# Nanobody contacts with a gamma-butyrobetaine hydroxylase-like domain

The target is the gamma-butyrobetaine hydroxylase-like N-terminal domain-containing protein from Caldilineaceae.

Target sequence: MTTNPGARPQEITINRAASVMRILWLDGHASEFPLRWLRANCPCATCREERRAATMAVADPLRLTATPPPSTEVMGAEFVGQYAIRLTWSDGHATGIFPFAALRACCPCSTCNPEGMPSLVID

Starting nanobody, numbered sequentially along the chain: QVQLVESGGGLVQAGDSLTLSCAASGRTTIILTSGWFRQHPGKEREFVASISSGGSSTYYADSVKGRFTISRDDVKNMVYLQMNSLKPEDTAVYYCAAGNTISRYPTEERYNYWGQGTQVTVSS

Computed backbone of the complex, before any changes:
Amino acid sequence: MTTNPGARPQEITINRAASVMRILWLDGHASEFPLRWLRANCPCATCREERRAATMAVADPLRLTATPPPSTEVMGAEFVGQYAIRLTWSDGHATGIFPFAALRACCPCSTCNPEGMPSLVID
Amino acid sequence: QVQLVESGGGLVQAGDSLTLSCAASGRTTIILTSGWFRQHPGKEREFVASISSGGSSTYYADSVKGRFTISRDDVKNMVYLQMNSLKPEDTAVYYCAAGNTISRYPTEERYNYWGQGTQVTVSS
Repeated sequence: MTTNPGARPQEITINRAASVMRILWLDGHASEFPLRWLRANCPCATCREERRAATMAVADPLRLTATPPPSTEVMGAEFVGQYAIRLTWSDGHATGIFPFAALRACCPCSTCNPEGMPSLVID
Repeated sequence: QVQLVESGGGLVQAGDSLTLSCAASGRTTIILTSGWFRQHPGKEREFVASISSGGSSTYYADSVKGRFTISRDDVKNMVYLQMNSLKPEDTAVYYCAAGNTISRYPTEERYNYWGQGTQVTVSS
């Protein structure tokens, strides 16, 4: 478990109207992650493979012409141990576990990431 | 917006079981956490149990672990508290609560909506 208060959440709120997940960190900093970004960067094996396949489909455009966009509506959220949050999406997708250290590194505020949001890197 | 109504309270004897129910109605906002609190006569309200919106994360006060089980039925918009092996010390008004925030420290300030309470009395 990380001891960095800037990567340890105090509370997490889903604001449906603004389409963000807000994390208040123990160091007092707050991060607002757009739900679309969270869905696009879902770290589960299926979503990572779909992103890999989409990269390969740029080389073969006939393979992925009918893929529907994934849902960005959150239906639930829960802590996974002390290190991550799992989100449940309206399309039933619930396998994405977002580590807090990775989310904190991607905080979109101008102080943390002045060039904009990076991709979520789990490895 | 969200209205919560508890039911299932009553008078029982020590060792009995009782199930409390909480019906949610009204316009639905996102509910991330549902829980039960109780208030003993002359004391502050205390946490009993909570359940995440996904249903897989449950938390219990130490005084009720192993005896109480929280569950939910999203189709019926219901949250339940199964209370087994009841003791006179469980006598209290039980409140259903819901919130749009998950927190590592689930205090009553994190719950936005509250029911009216239902009395549970356990006689010896």

All structures and effects on binding described here come from computation, not from measurement.

## The binding loops and the target's strands

What does P106Y, in CDR3, do to the starting design?

Prediction: Computed binding stays about level. Neither proline nor tyrosine keeps up a contact with the target, so the starting sequence remains the working design.

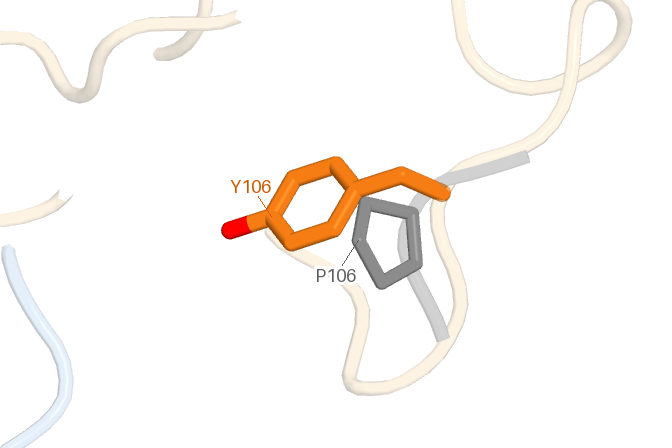
P106Y is shown with the old side chain gray and the new one orange; target residues, blue in close-ups, are too distant to appear here. The close-ups each come from a single predicted structure, whose polar contacts are dashed; a bond that most other predictions lack is treated as absent in the text.

How does a mutant with L32Y, I102Y and R104V fare?

Prediction: Computed binding goes down. In the working design, Leu32 of CDR1 rests on target Ile14 and Gly76, and Ile102 of CDR3 on target Ala77 and Phe79. Tyrosines may be too bulky there, but the mutant cannot be placed reliably, so the cause is uncertain.

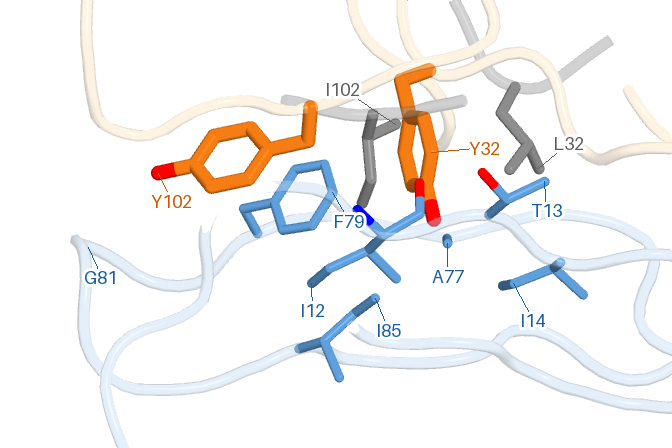
I102Y and L32Y are shown with target Ile12, Ile14, Ala77 and Phe79.

What follows from I30F in CDR1 with S52K in CDR2?

Prediction: The modelled interaction gets weaker. Binder Ile30 lies against target Ile14, Arg16 and Val74, while binder Ser52 hydrogen-bonds to target Glu78. Lysine could in principle pair with that glutamate, but no dependable arrangement emerges to show what either new side chain does.

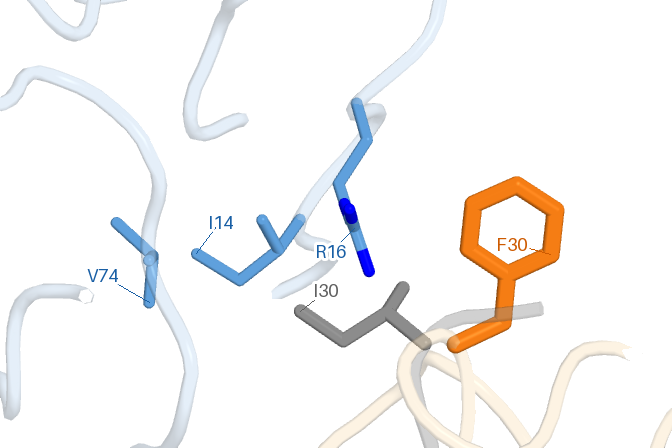
I30F is shown with target Ile14, Arg16 and Val74.

## CDR3 and the surface around target Phe79

What happens with R104Y alone?

Prediction: The modelled interface improves. Binder Arg104 makes a backbone hydrogen bond with target Gln10, which needs no particular side chain. Tyr104 instead lies against target Phe79 and Gln82 and hydrogen-bonds to the backbone of Gly81. An aromatic ring with a polar tip seems to suit this patch, and R104Y enters the working design.

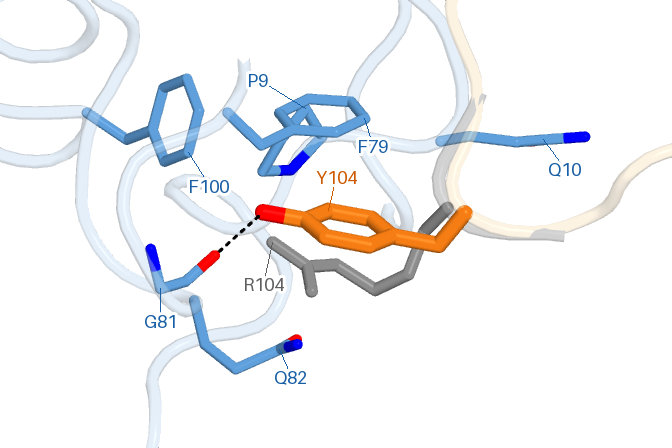
R104Y is shown with target Gln10, Phe79, Gly81 and Gln82.

What is the effect of T101N with Y104I?

Prediction: The pair is predicted to impair binding. Binder Asn101 touches target Glu11 and Thr13 but lacks threonine's hydrogen bond to Thr13. Ile104 trades the tyrosine's contacts for a backbone bond with target Gln10. Hydrogen bonds from binder Gly55 and Asn100 also disappear, and either change could be responsible.

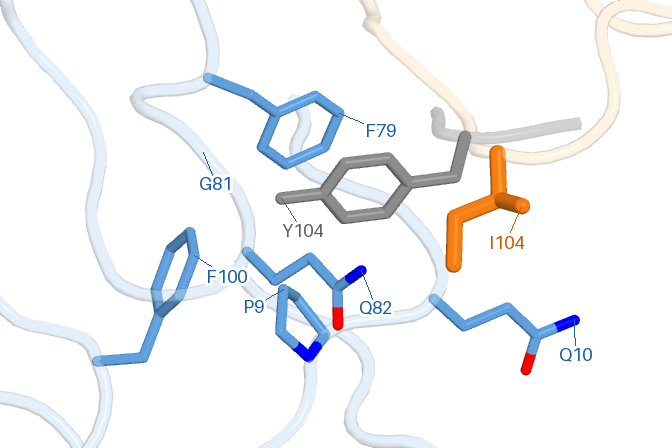
Y104I is shown with target Gln10, Phe79, Gly81 and Gln82.

And if Y104I is paired with Y59K in CDR2?

Prediction: Computed binding goes down. Binder Tyr59 only grazes target Phe79, and lysine finds no lasting partner. Ile104 settles against target Gln10, giving up Phe79, Gly81 and Gln82. Losing Tyr104 is the likely common cause in both mutants, although neither isolates it.

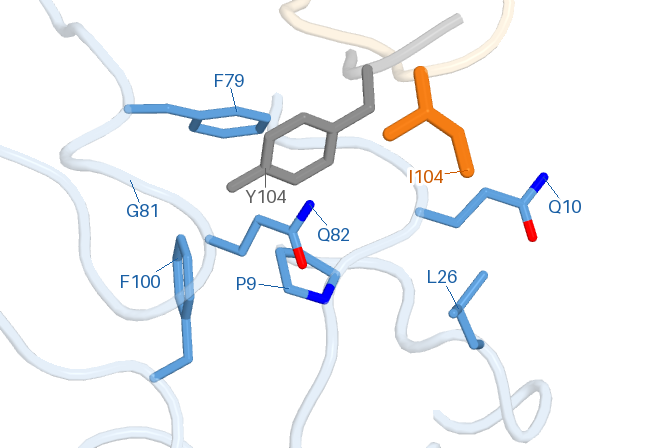
Y104I is shown with target Gln10, Leu26, Phe79 and Gln82.

What do S52N, T101N and Y104R do together?

Prediction: The modelled interface deteriorates sharply. The replaced side chains hydrogen-bond to target Glu78, Thr13 and Gly81, respectively. The mutant has no trustworthy bound structure, but undoing R104Y probably accounts for part of the loss.

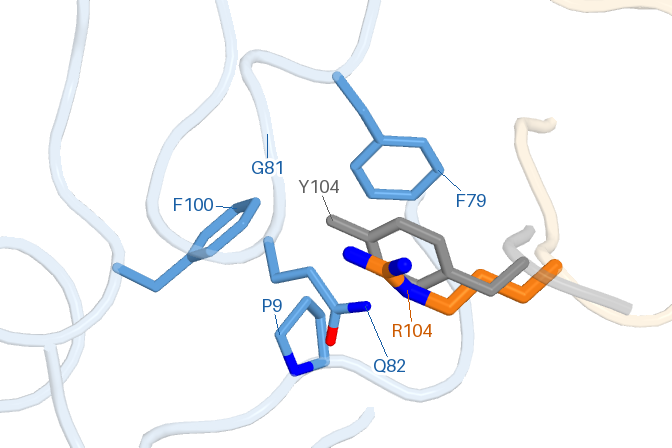
Y104R is shown with target Phe79, Gly81 and Gln82.

How do T28D, S57N and I102V, one in each CDR, play out?

Prediction: Computed binding goes up. Binder Ser57 only skims the target, whereas Asn57 rests on target Phe79 and hydrogen-bonds to its backbone. The smaller Val102 keeps the backbone bond with target Ile12 and the contact with Phe79, and leans on Ile12 in place of Ala77 and Ile85. Asp28 just reaches target Arg16. The new hydrogen bond and the repacking are both plausible contributors, and all three changes are carried forward.

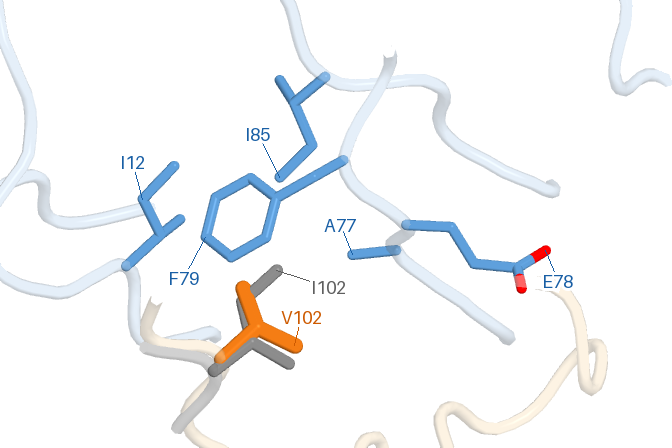
I102V is shown with target Ile12, Ala77, Phe79 and Ile85.

What does Y104N do by itself?

Prediction: The modelled interaction gets much weaker. Binder Asn104 still meets target Phe79, but loses the contact with Gln82 and the hydrogen bond to Gly81. Polarity alone appears insufficient without tyrosine's reach and broad ring.

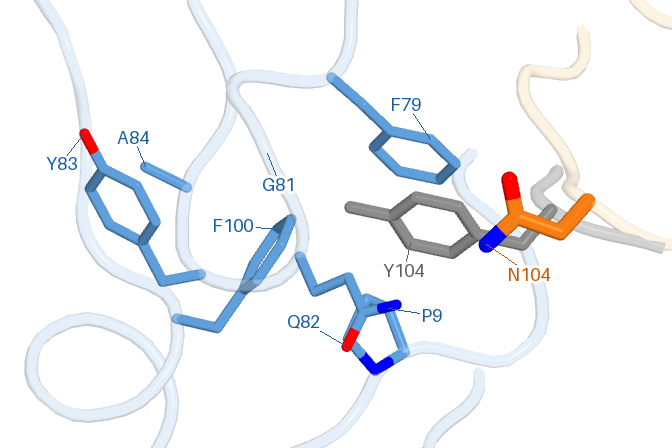
Y104N is shown with target Phe79, Gly81, Gln82 and Tyr83.

## CDR1 and the surface around target Ile14

What comes of combining I30P, S53Q and Y105A?

Prediction: The predicted effect is roughly neutral. Binder Pro30 exchanges isoleucine's contacts with target Ile14 and Val74 for Arg16 and Met75, and its backbone hydrogen-bonds to Arg16. Binder positions 53 and 105 make at most glancing contact before and after. Gains and losses may cancel, and the changes are not kept.

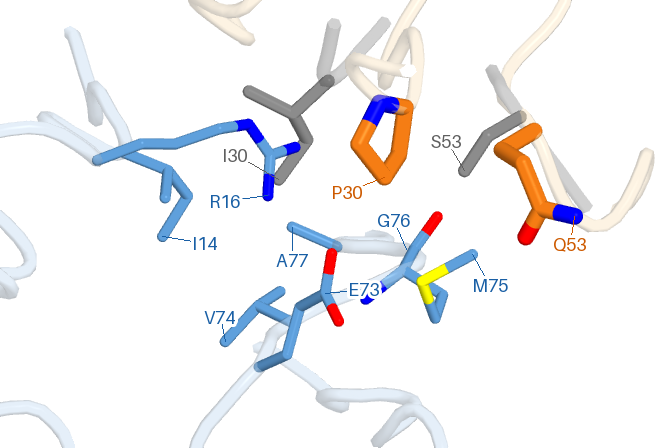
I30P and S53Q are shown with target Ile14, Arg16, Val74 and Met75.

How does the design respond to L32T, T101A and Y105W?

Prediction: Computed binding goes down steeply. Binder Leu32 fits against target Ile14, Gly76 and Ala77, a surface the shorter threonine hardly reaches. Ala101 has no hydroxyl to bond with target Thr13, and Trp105 stays as peripheral as the tyrosine. The first two changes are therefore the likelier causes.

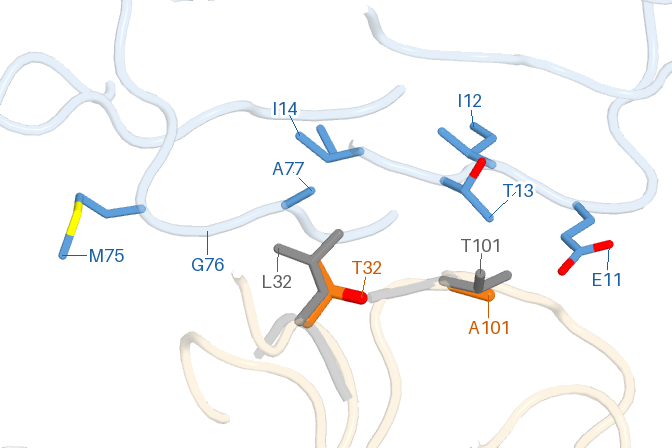
L32T and T101A are shown with target Glu11, Thr13, Ile14 and Ala77.

What about L32V, Y59R and S103N?

Prediction: The predicted effect is strongly negative. Valine shortens the side chain facing target Ile14, and asparagine replaces a serine that hydrogen-bonds to the backbone of target Gln10. How this mutant sits on the target is too uncertain for contacts to explain the loss.

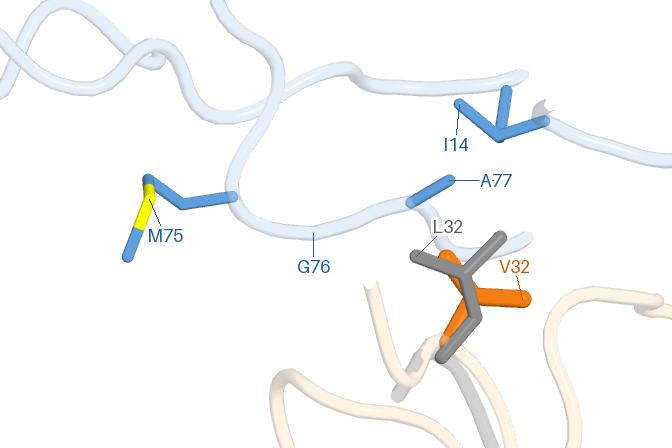
L32V is shown with target Ile14, Met75, Gly76 and Ala77.

What happens when D28T restores the original threonine?

Prediction: The modelled interaction is essentially unchanged. Either residue only brushes target Arg16, suggesting that the earlier gain comes from S57N, I102V or both. The working design retains Asp28.

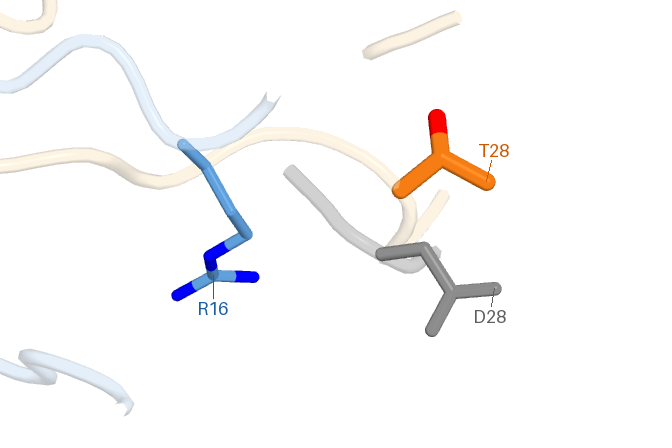
D28T is shown with target Arg16.

## Contacts along the strands bearing target Glu11 and Glu78

What do T101S and S103F do in CDR3?

Prediction: Together they are predicted to improve binding. Binder Ser101 preserves the hydrogen bond to target Thr13 and adds one to Glu11. Phe103 gives up serine's bond to target Gln10 and makes only light contact with Gln10, Glu11 and Phe79. Elsewhere, binder Ile30 gains contact with target Arg16. The contacts point toward Ser101, but neither change is tested alone. Both join the working design.

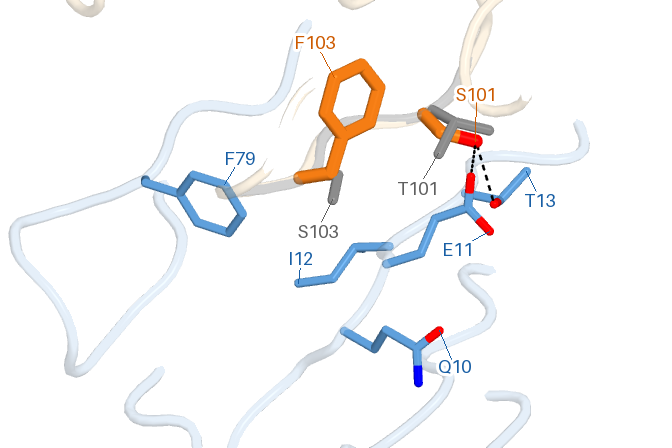
T101S and S103F are shown with target Gln10, Glu11, Thr13 and Phe79.

How does the single change L32F in CDR1 fare?

Prediction: The modelled interface deteriorates markedly. Phe32 keeps leucine's partners and even adds target Val74. However, binder Ile30 loses target Ile14 and Val74, and binder Asn100 loses its backbone bond with Ile14. The larger ring seems to gain its place at the expense of its neighbors.

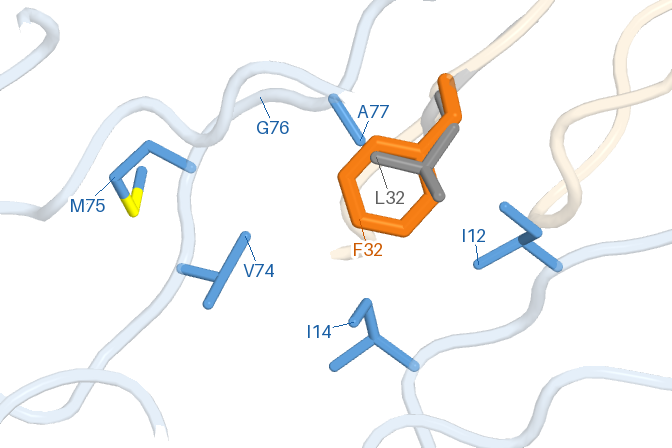
L32F is shown with target Ile14, Val74, Gly76 and Ala77.

What results from S52N and S56R in CDR2, with G99A in CDR3?

Prediction: Computed binding holds about steady. Binder Arg56 forms a salt bridge with target Glu78, but sits near the like charge of target Arg86. The hydrogen bonds to Glu78 from binder positions 52, 54, 55 and 56 are lost, while position 99 makes no stable contact either way. The salt bridge may merely offset these costs, and the working design stands.

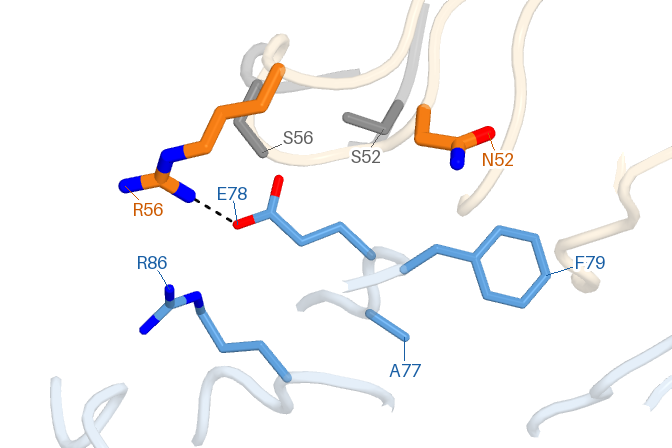
S56R and S52N are shown with target Ala77, Glu78, Phe79 and Arg86.

## The whole interface

The best design carries T28D, S57N, T101S, I102V, S103F and R104Y. Its predicted binding is far better than that of the starting nanobody, and its interface is modelled with confidence.

Final sequence: QVQLVESGGGLVQAGDSLTLSCAASGRDTIILTSGWFRQHPGKEREFVASISSGGSNTYYADSVKGRFTISRDDVKNMVYLQMNSLKPEDTAVYYCAAGNSVFYYPTEERYNYWGQGTQVTVSS

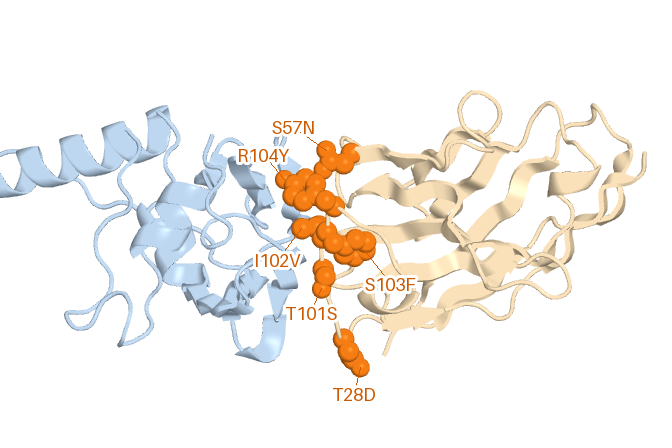
The final complex is shown with the target pale blue, the binder pale orange and the side chains that differ from the start as orange spheres.

In CDR3, the predictions favor tyrosine at binder position 104, lying against target Phe79 and Gln82 and bonding to the Gly81 backbone. This is the only gain traced to a single change. They also favor backbone pairing of binder Asn100 and Val102 with target Ile14 and Ile12, a small hydroxyl side chain at 101 and a compact hydrophobic one at 102. Binder Arg110 forms a salt bridge with target Glu11, though it is never varied.

In CDR1, the models prefer leucine at 32 against target Ile14, Gly76 and Ala77, with Ile30 alongside. In CDR2, small serines and glycines surround target Glu78 with hydrogen bonds, and binder Asn57 reaches the backbone of target Phe79.

The clearest things to avoid are a short polar residue at binder position 104 and a bulky ring at 32. Shortening residue 32 or removing the hydroxyl at 101 also looks unfavorable, though that evidence comes only from combined changes. The substitutions tried at peripheral positions 28 and 106 make little predicted difference.